User: The target is a Fur family ferric uptake transcriptional regulator from Phycicoccus, and the binder is a nanobody, numbered sequentially along its chain.

Target: MNPAVGYLTHLADQEGVTPIHNHEPSFWLRARLVDLHSRWNTGRMLTCRHVLTQPGGVFITALWLPEVMVCTSCAVDALRLPAAADLTCDRCSAPDPKTRAVAVDEQGVIVTFGLCPDCYRREMPA

Starting design: QVQLQESGGGLVQAGGSLRLSCAASGRIDDSYTMGWFRQAPGKEREFVATIRLSSGKTYYTDSVKGRFTISRDNAKNTVYLQMNSLKPDDTAVYYCAARRGRGFFIRSIDYYDYWGQGTQVTVSS

Predicted starting complex, target first:
Amino acid sequence: MNPAVGYLTHLADQEGVTPIHNHEPSFWLRARLVDLHSRWNTGRMLTCRHVLTQPGGVFITALWLPEVMVCTSCAVDALRLPAAADLTCDRCSAPDPKTRAVAVDEQGVIVTFGLCPDCYRREMPA
Amino acid sequence: QVQLQESGGGLVQAGGSLRLSCAASGRIDDSYTMGWFRQAPGKEREFVATIRLSSGKTYYTDSVKGRFTISRDNAKNTVYLQMNSLKPDDTAVYYCAARRGRGFFIRSIDYYDYWGQGTQVTVSS
């Protein structure tokens, strides 16, 4: 059982984070996930202590802070953005007040990022 | 630069209703999420309800679902909490909260930047 899938459902139902269920990620997202995997394979990231003590837990990283991976309890503080950056699309870098939080499950790690409406449409399957 | 002022608290019998208001001064637009938290004596402040202004989508803690409704009035820059079927366990100081952002971890007190001073709700048995 992949507990990250259950947590993604929780984020959708309870936290207002939109899941992207994508079995064929866009070129942009694939490149971002490749970059994340490179960091994970080399161990060049900062973690909370719970990552070491809870090896079967749910872990979260963000495309705006890819060098950090934390457990769900540490995520609010560790991944917090200043308000202006929080409304900047992670795909196109443009500010947009309708930027929404989205997330994917990448091999048991929740990867969250923000998308403006135009970029959200580009990341959703047709 | 956002200031929040709660009103509408008071004493009510169990089973009764109250409507809380949160008036925002300063500029509030659709990029904000606004919500209500409450703190009973000796307990930590807890999430009650939130509304994302861009979509109108609402979120509630389980113990208030079906009894409380969060809503907004754009013309008055105001968010409301309609509280029905009140129970003694709902007794608390209710705080209005707001943040400008994409809405990640909206149930956490640490997500919100702006807070009101609180309004007391007391539900007698």

How does this design sit?

Model: Mostly on CDR3. Binder R102 reaches the target's D86 and D90, F105 through R107 lie against the helix carrying target Q14 and E15, and D110, Y111 and D113 meet target R80. CDR1 and CDR2 add contacts at the edges. All structures and changes in binding here are predicted, not measured.

User: What would you expect from R102T?

Model: Much weaker binding, likely. This CDR3 arginine forms salt bridges with target D86 and D90, hydrogen-bonds to nearby backbone and rests against W64. Threonine presumably lacks the reach and charge to replace it, and the mutant has no reliable pose.

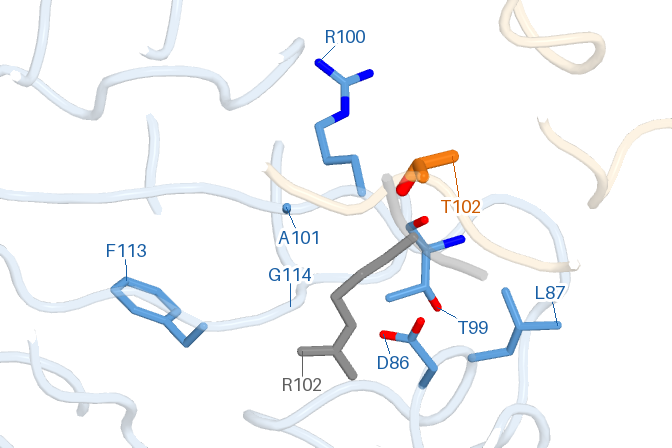
R102T laid onto the earlier design's pose near target D86, T99 and A101, with the old side chain gray, the new one orange and target residues blue. These views use one predicted model apiece and draw its polar contacts as dashes; the text goes by what most predictions agree on, which may be fewer bonds.

User: Would you expect R107E to loosen the hold?

Model: Yes, the predicted hold loosens sharply. Binder R107 hydrogen-bonds to target Q14 and lies against E15. No dependable pose emerges with glutamate, perhaps because it puts a negative charge beside E15.

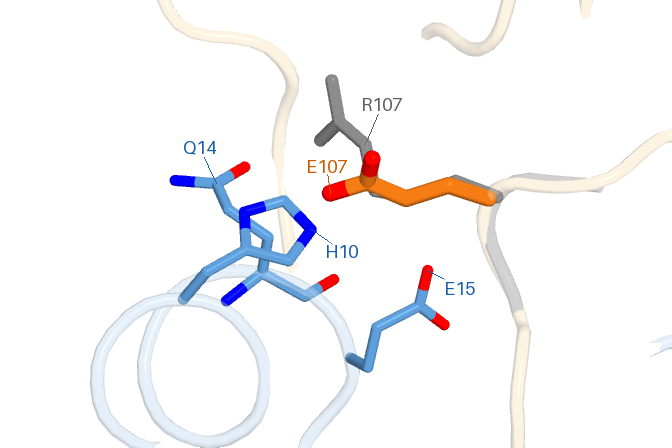
R107E beside target H10, Q14 and E15.

User: Does F104L improve recognition?

Model: No, predicted recognition is about the same. This CDR3 side chain trades target L79 and T112 for W64, while binder F105 loses its packing against E15. The ring seems dispensable, but the starting design remains the current lead.

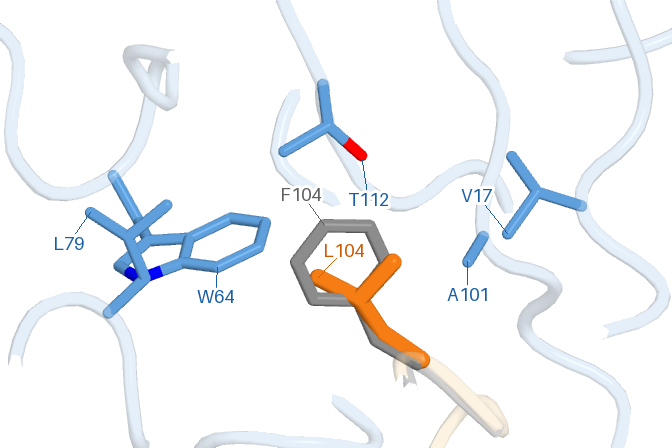
F104L among target W64, L79 and T112.

User: What about F104L+Y111R?

Model: Expect far weaker binding. Binder Y111 bonds through its backbone to target R80, and the mutant cannot be placed with confidence. Since F104L alone changes little, the trouble probably lies with the new arginine or the combination.

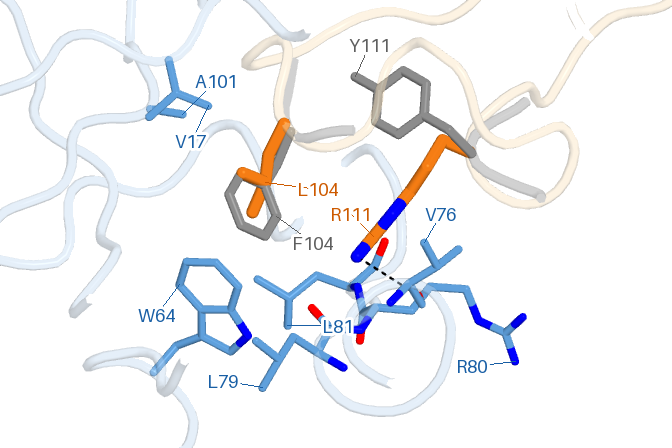
F104L+Y111R with target W64, V76, L79 and R80.

User: Would S31R loosen the hold?

Model: Yes, greatly, in the prediction. This CDR1 serine nestles against target L87 and P97, and the mutant has no trustworthy pose. Arginine may be too bulky there, or unwelcome near the target's positive K98 and R100.

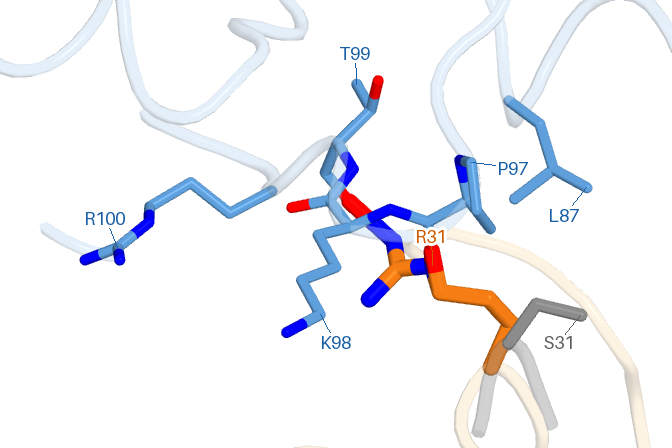
S31R near target L87, P97, K98 and R100.

User: Does L53W+Y111R improve recognition?

Model: Yes, predicted recognition improves, and this becomes the current lead. Position 53, in CDR2, makes no lasting target contact with either side chain. Binder 111 swaps its backbone bond to target R80 for a hydrogen bond to the backbone of V76, and lies along R80 despite their like charges.

Elsewhere, binder D30 gains a salt bridge to target K98 and F104 reaches L11, while binder R99 lets go of target L81 and D86 and no longer sits near R80. Neither edit is tested alone, so the credit belongs to the pair. Y111R's opposite result alongside F104L suggests that context matters.

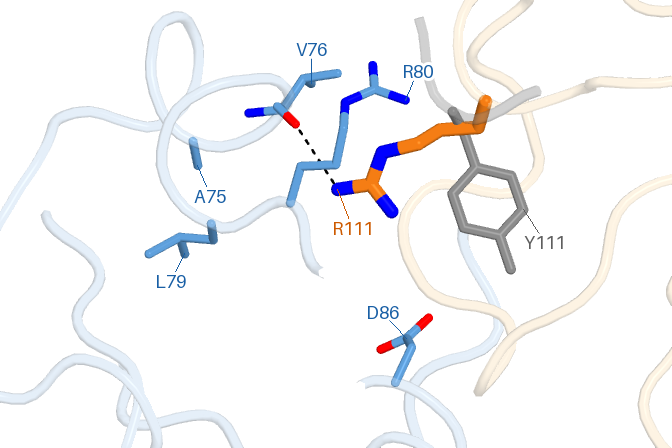
Y111R beside target V76, L79 and R80.

User: What would you expect from S54Y?

Model: Much weaker binding, likely. This CDR2 serine only grazes target K98, and the tyrosine mutant finds no convincing pose. Crowding is possible, but so light a contact does not explain the loss.

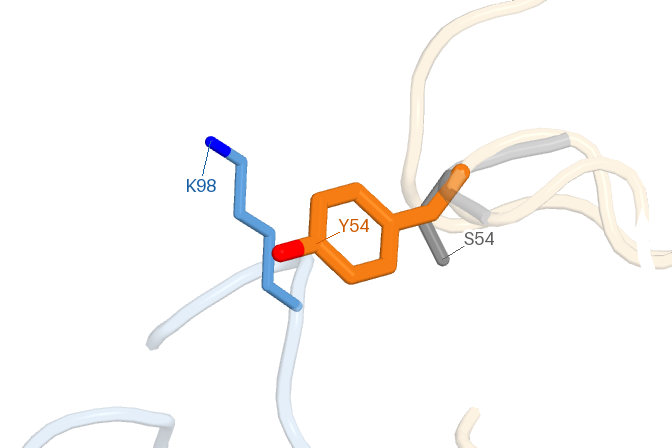
S54Y near target K98.

User: Would you expect D110S to loosen the hold?

Model: No, it is predicted to tighten it, and the edit joins the current lead. Binder 110 keeps its backbone bond to target R80 and gains a hydrogen bond to D77, while R111 settles against V76. A small neutral hydroxyl plausibly suits D77 better than another negative charge does.

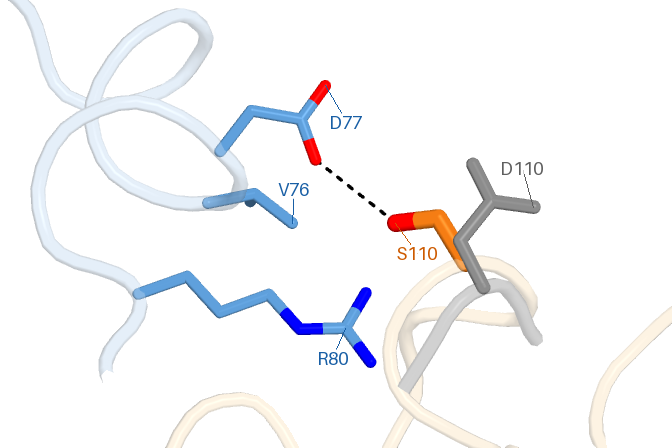
D110S with target V76, D77 and R80.

User: Does F105Y improve recognition?

Model: No, computed recognition is essentially unaffected, so F105 stays. Either ring rests on target A75 and V76, with a backbone bond to E15. Tyrosine adds packing against E15, but its hydroxyl gains no hydrogen bond.

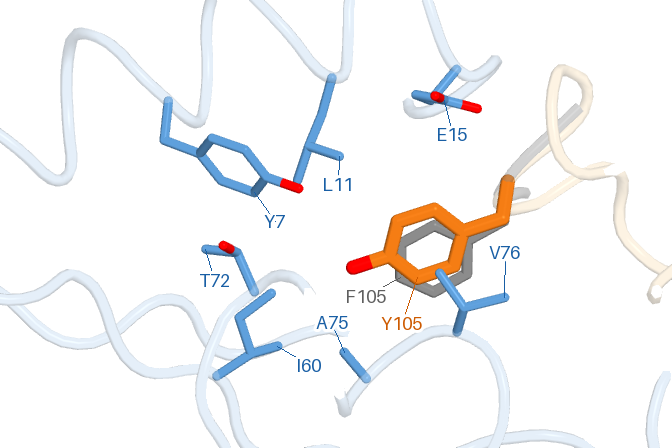
F105Y near target E15, A75 and V76.

User: What would you expect from R102N?

Model: Expect far weaker binding. Asparagine keeps a backbone bond to target D86 and bonds to the backbone of P97 and T99, but arginine's salt bridges to D86 and D90 and its broad packing vanish. CDR2 shifts too: binder R52 moves from target T99 to G16, and Y59 leaves D13 and Q14. Hydrogen bonds alone apparently cannot replace a long, charged side chain here.

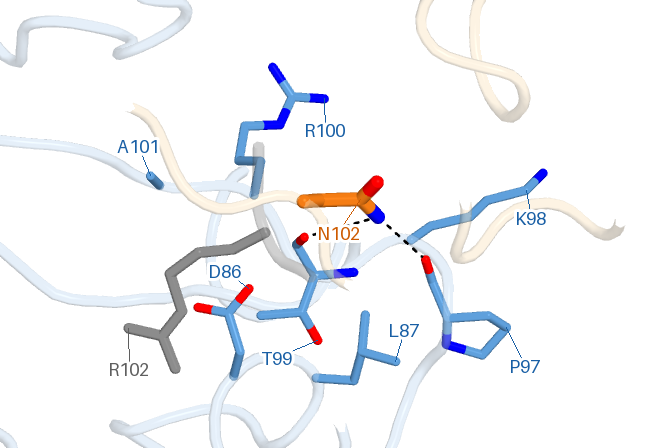
R102N among target D86, P97 and T99.

User: Would R102W loosen the hold?

Model: Yes, the modelled hold is much looser, with no credible pose. Tryptophan offers bulk but cannot form salt bridges to target D86 and D90. Together with threonine and asparagine, it suggests that the site wants arginine's shape and charge.

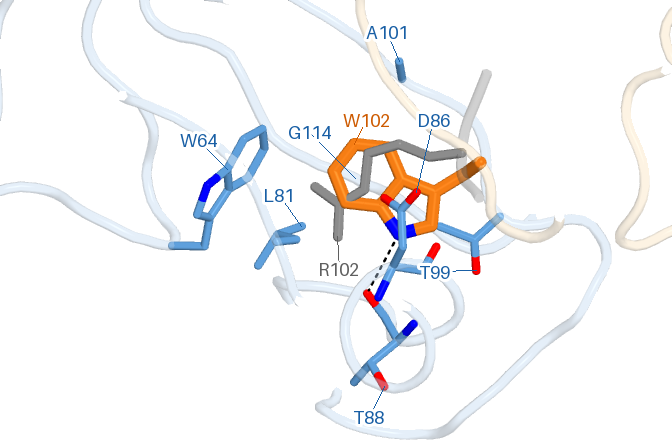
R102W near target W64, D86 and T88.

User: Does S110L improve recognition?

Model: No, predicted recognition worsens greatly. The backbone bond to target R80 survives and binder R99 regains its salt bridge with D86, but the hydrogen bond to D77 goes. Leucine, like the original aspartate, lacks that bond, which points to the value of serine's hydroxyl.

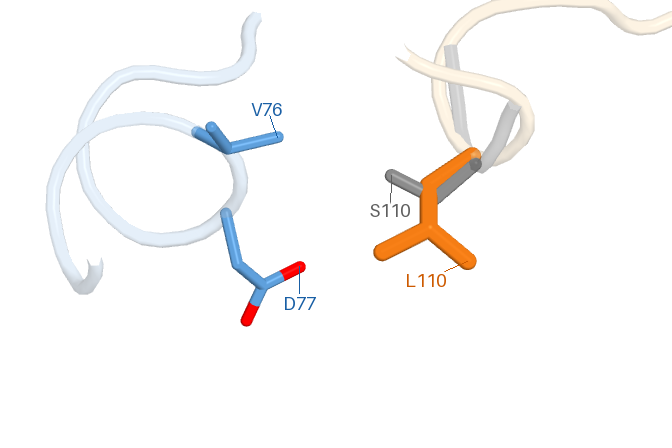
S110L beside target V76 and D77.

User: What would you expect from R111E?

Model: Much weaker binding, likely, even though glutamate forms a salt bridge and a backbone bond with target R80. It gives up arginine's packing on V76 and R80 and its bond to V76's backbone. Binder R99 and G103 gain bonds to target D86, but R52 loses T99, and Y59 loses D13 and Q14. Those losses seem to outweigh the matched charges.

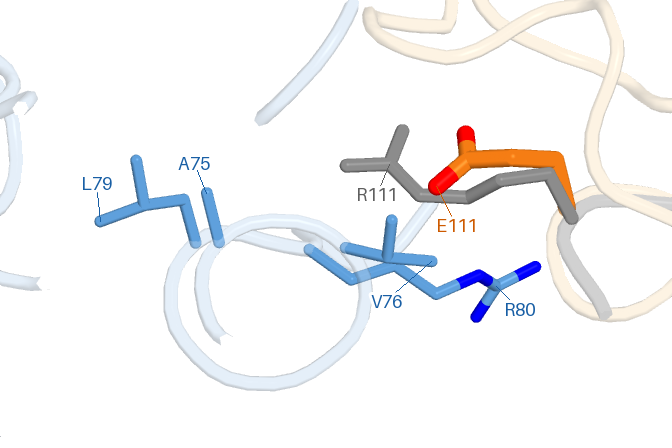
R111E with target V76, L79 and R80.

User: Would you expect F104G to loosen the hold?

Model: No, the prediction is a tighter hold, making this the current lead. Phenylalanine here contacts target L11, E15, V17, A101 and T112, whereas glycine only brushes E15, G16, V17 and A101. The contacts do not explain the gain. Glycine may relieve crowding or let CDR3 bend in a way that phenylalanine and leucine cannot.

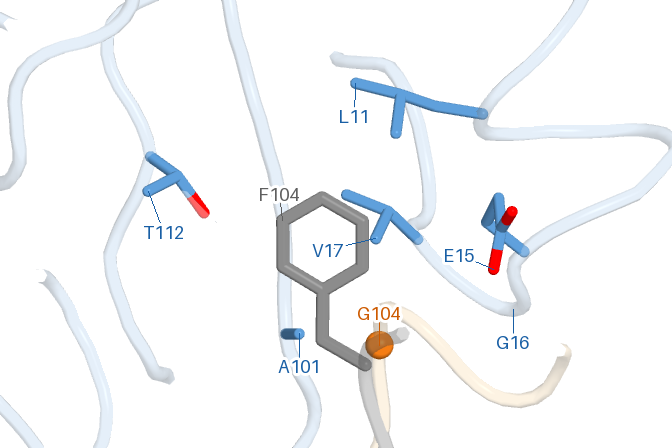
F104G near target L11, E15, V17 and A101.

User: Does F105Y improve recognition with G104 in place?

Model: No, predicted recognition again hardly changes, and F105 stays. Tyrosine keeps the backbone bond to target E15 and the packing on A75 and V76, while binder S108 loses touch with V76. The shared ring appears to be what counts.

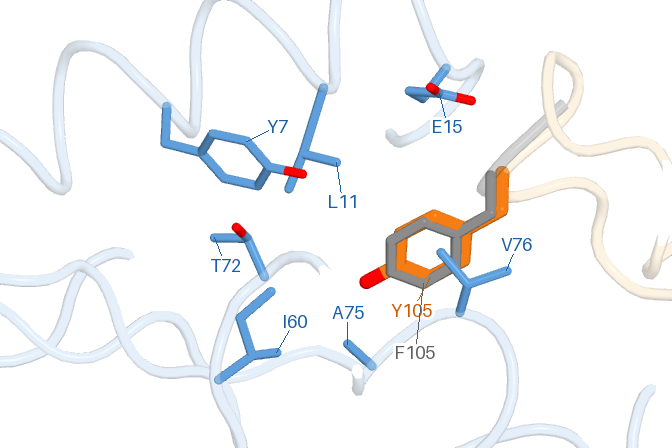
F105Y on the G104 design, near target E15, A75 and V76.

User: What would you expect from S31D?

Model: Expect far weaker binding. Aspartate still sits against target L87 and P97, but binder R52 loses its bond to the backbone of T99. Since arginine also fares badly, this nonpolar spot may dislike added size or charge of either sign.

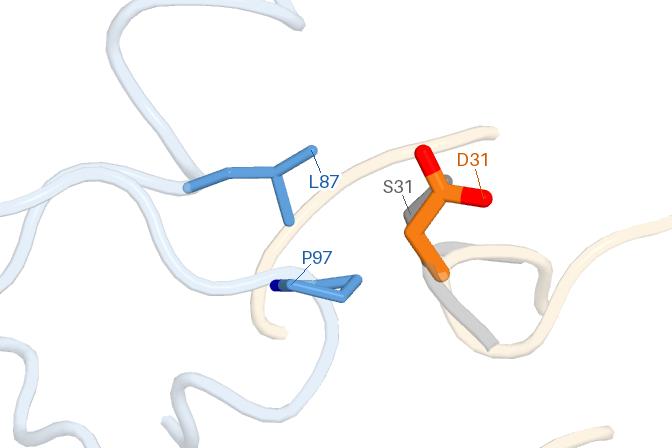
S31D against target L87 and P97.

User: Which design comes out best overall?

Model: The one carrying L53W+F104G+D110S+Y111R. It is predicted to bind far better than the start, with a confidently modelled interface.

Final design: QVQLQESGGGLVQAGGSLRLSCAASGRIDDSYTMGWFRQAPGKEREFVATIRWSSGKTYYTDSVKGRFTISRDNAKNTVYLQMNSLKPDDTAVYYCAARRGRGGFIRSISRYDYWGQGTQVTVSS

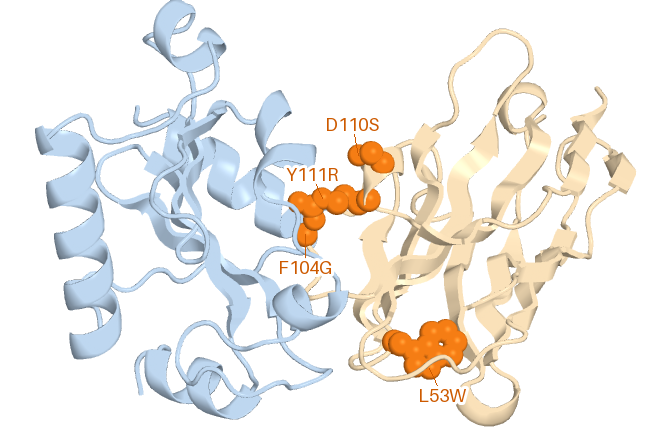
The whole final complex, with the target pale blue, the binder pale orange and side chains that differ from the start as orange spheres.

User: What does this target want from a binder?

Model: The predictions favor a CDR3 anchored by R102 at target D86 and D90, with R107 against Q14 and E15. They favor glycine at binder 104, either phenylalanine or tyrosine at 105 over target A75 and V76, and a small hydroxyl at 110 for D77. Arginine at 111, along target V76 and R80, is favored in the company of W53. At the edges, binder 31 and 54 do best as the small, neutral serines they start as.

The predictions argue against replacing R102, putting glutamate at 107 or 111, putting leucine at 110, pairing L104 with R111, and adding charge at 31 or bulk at 54.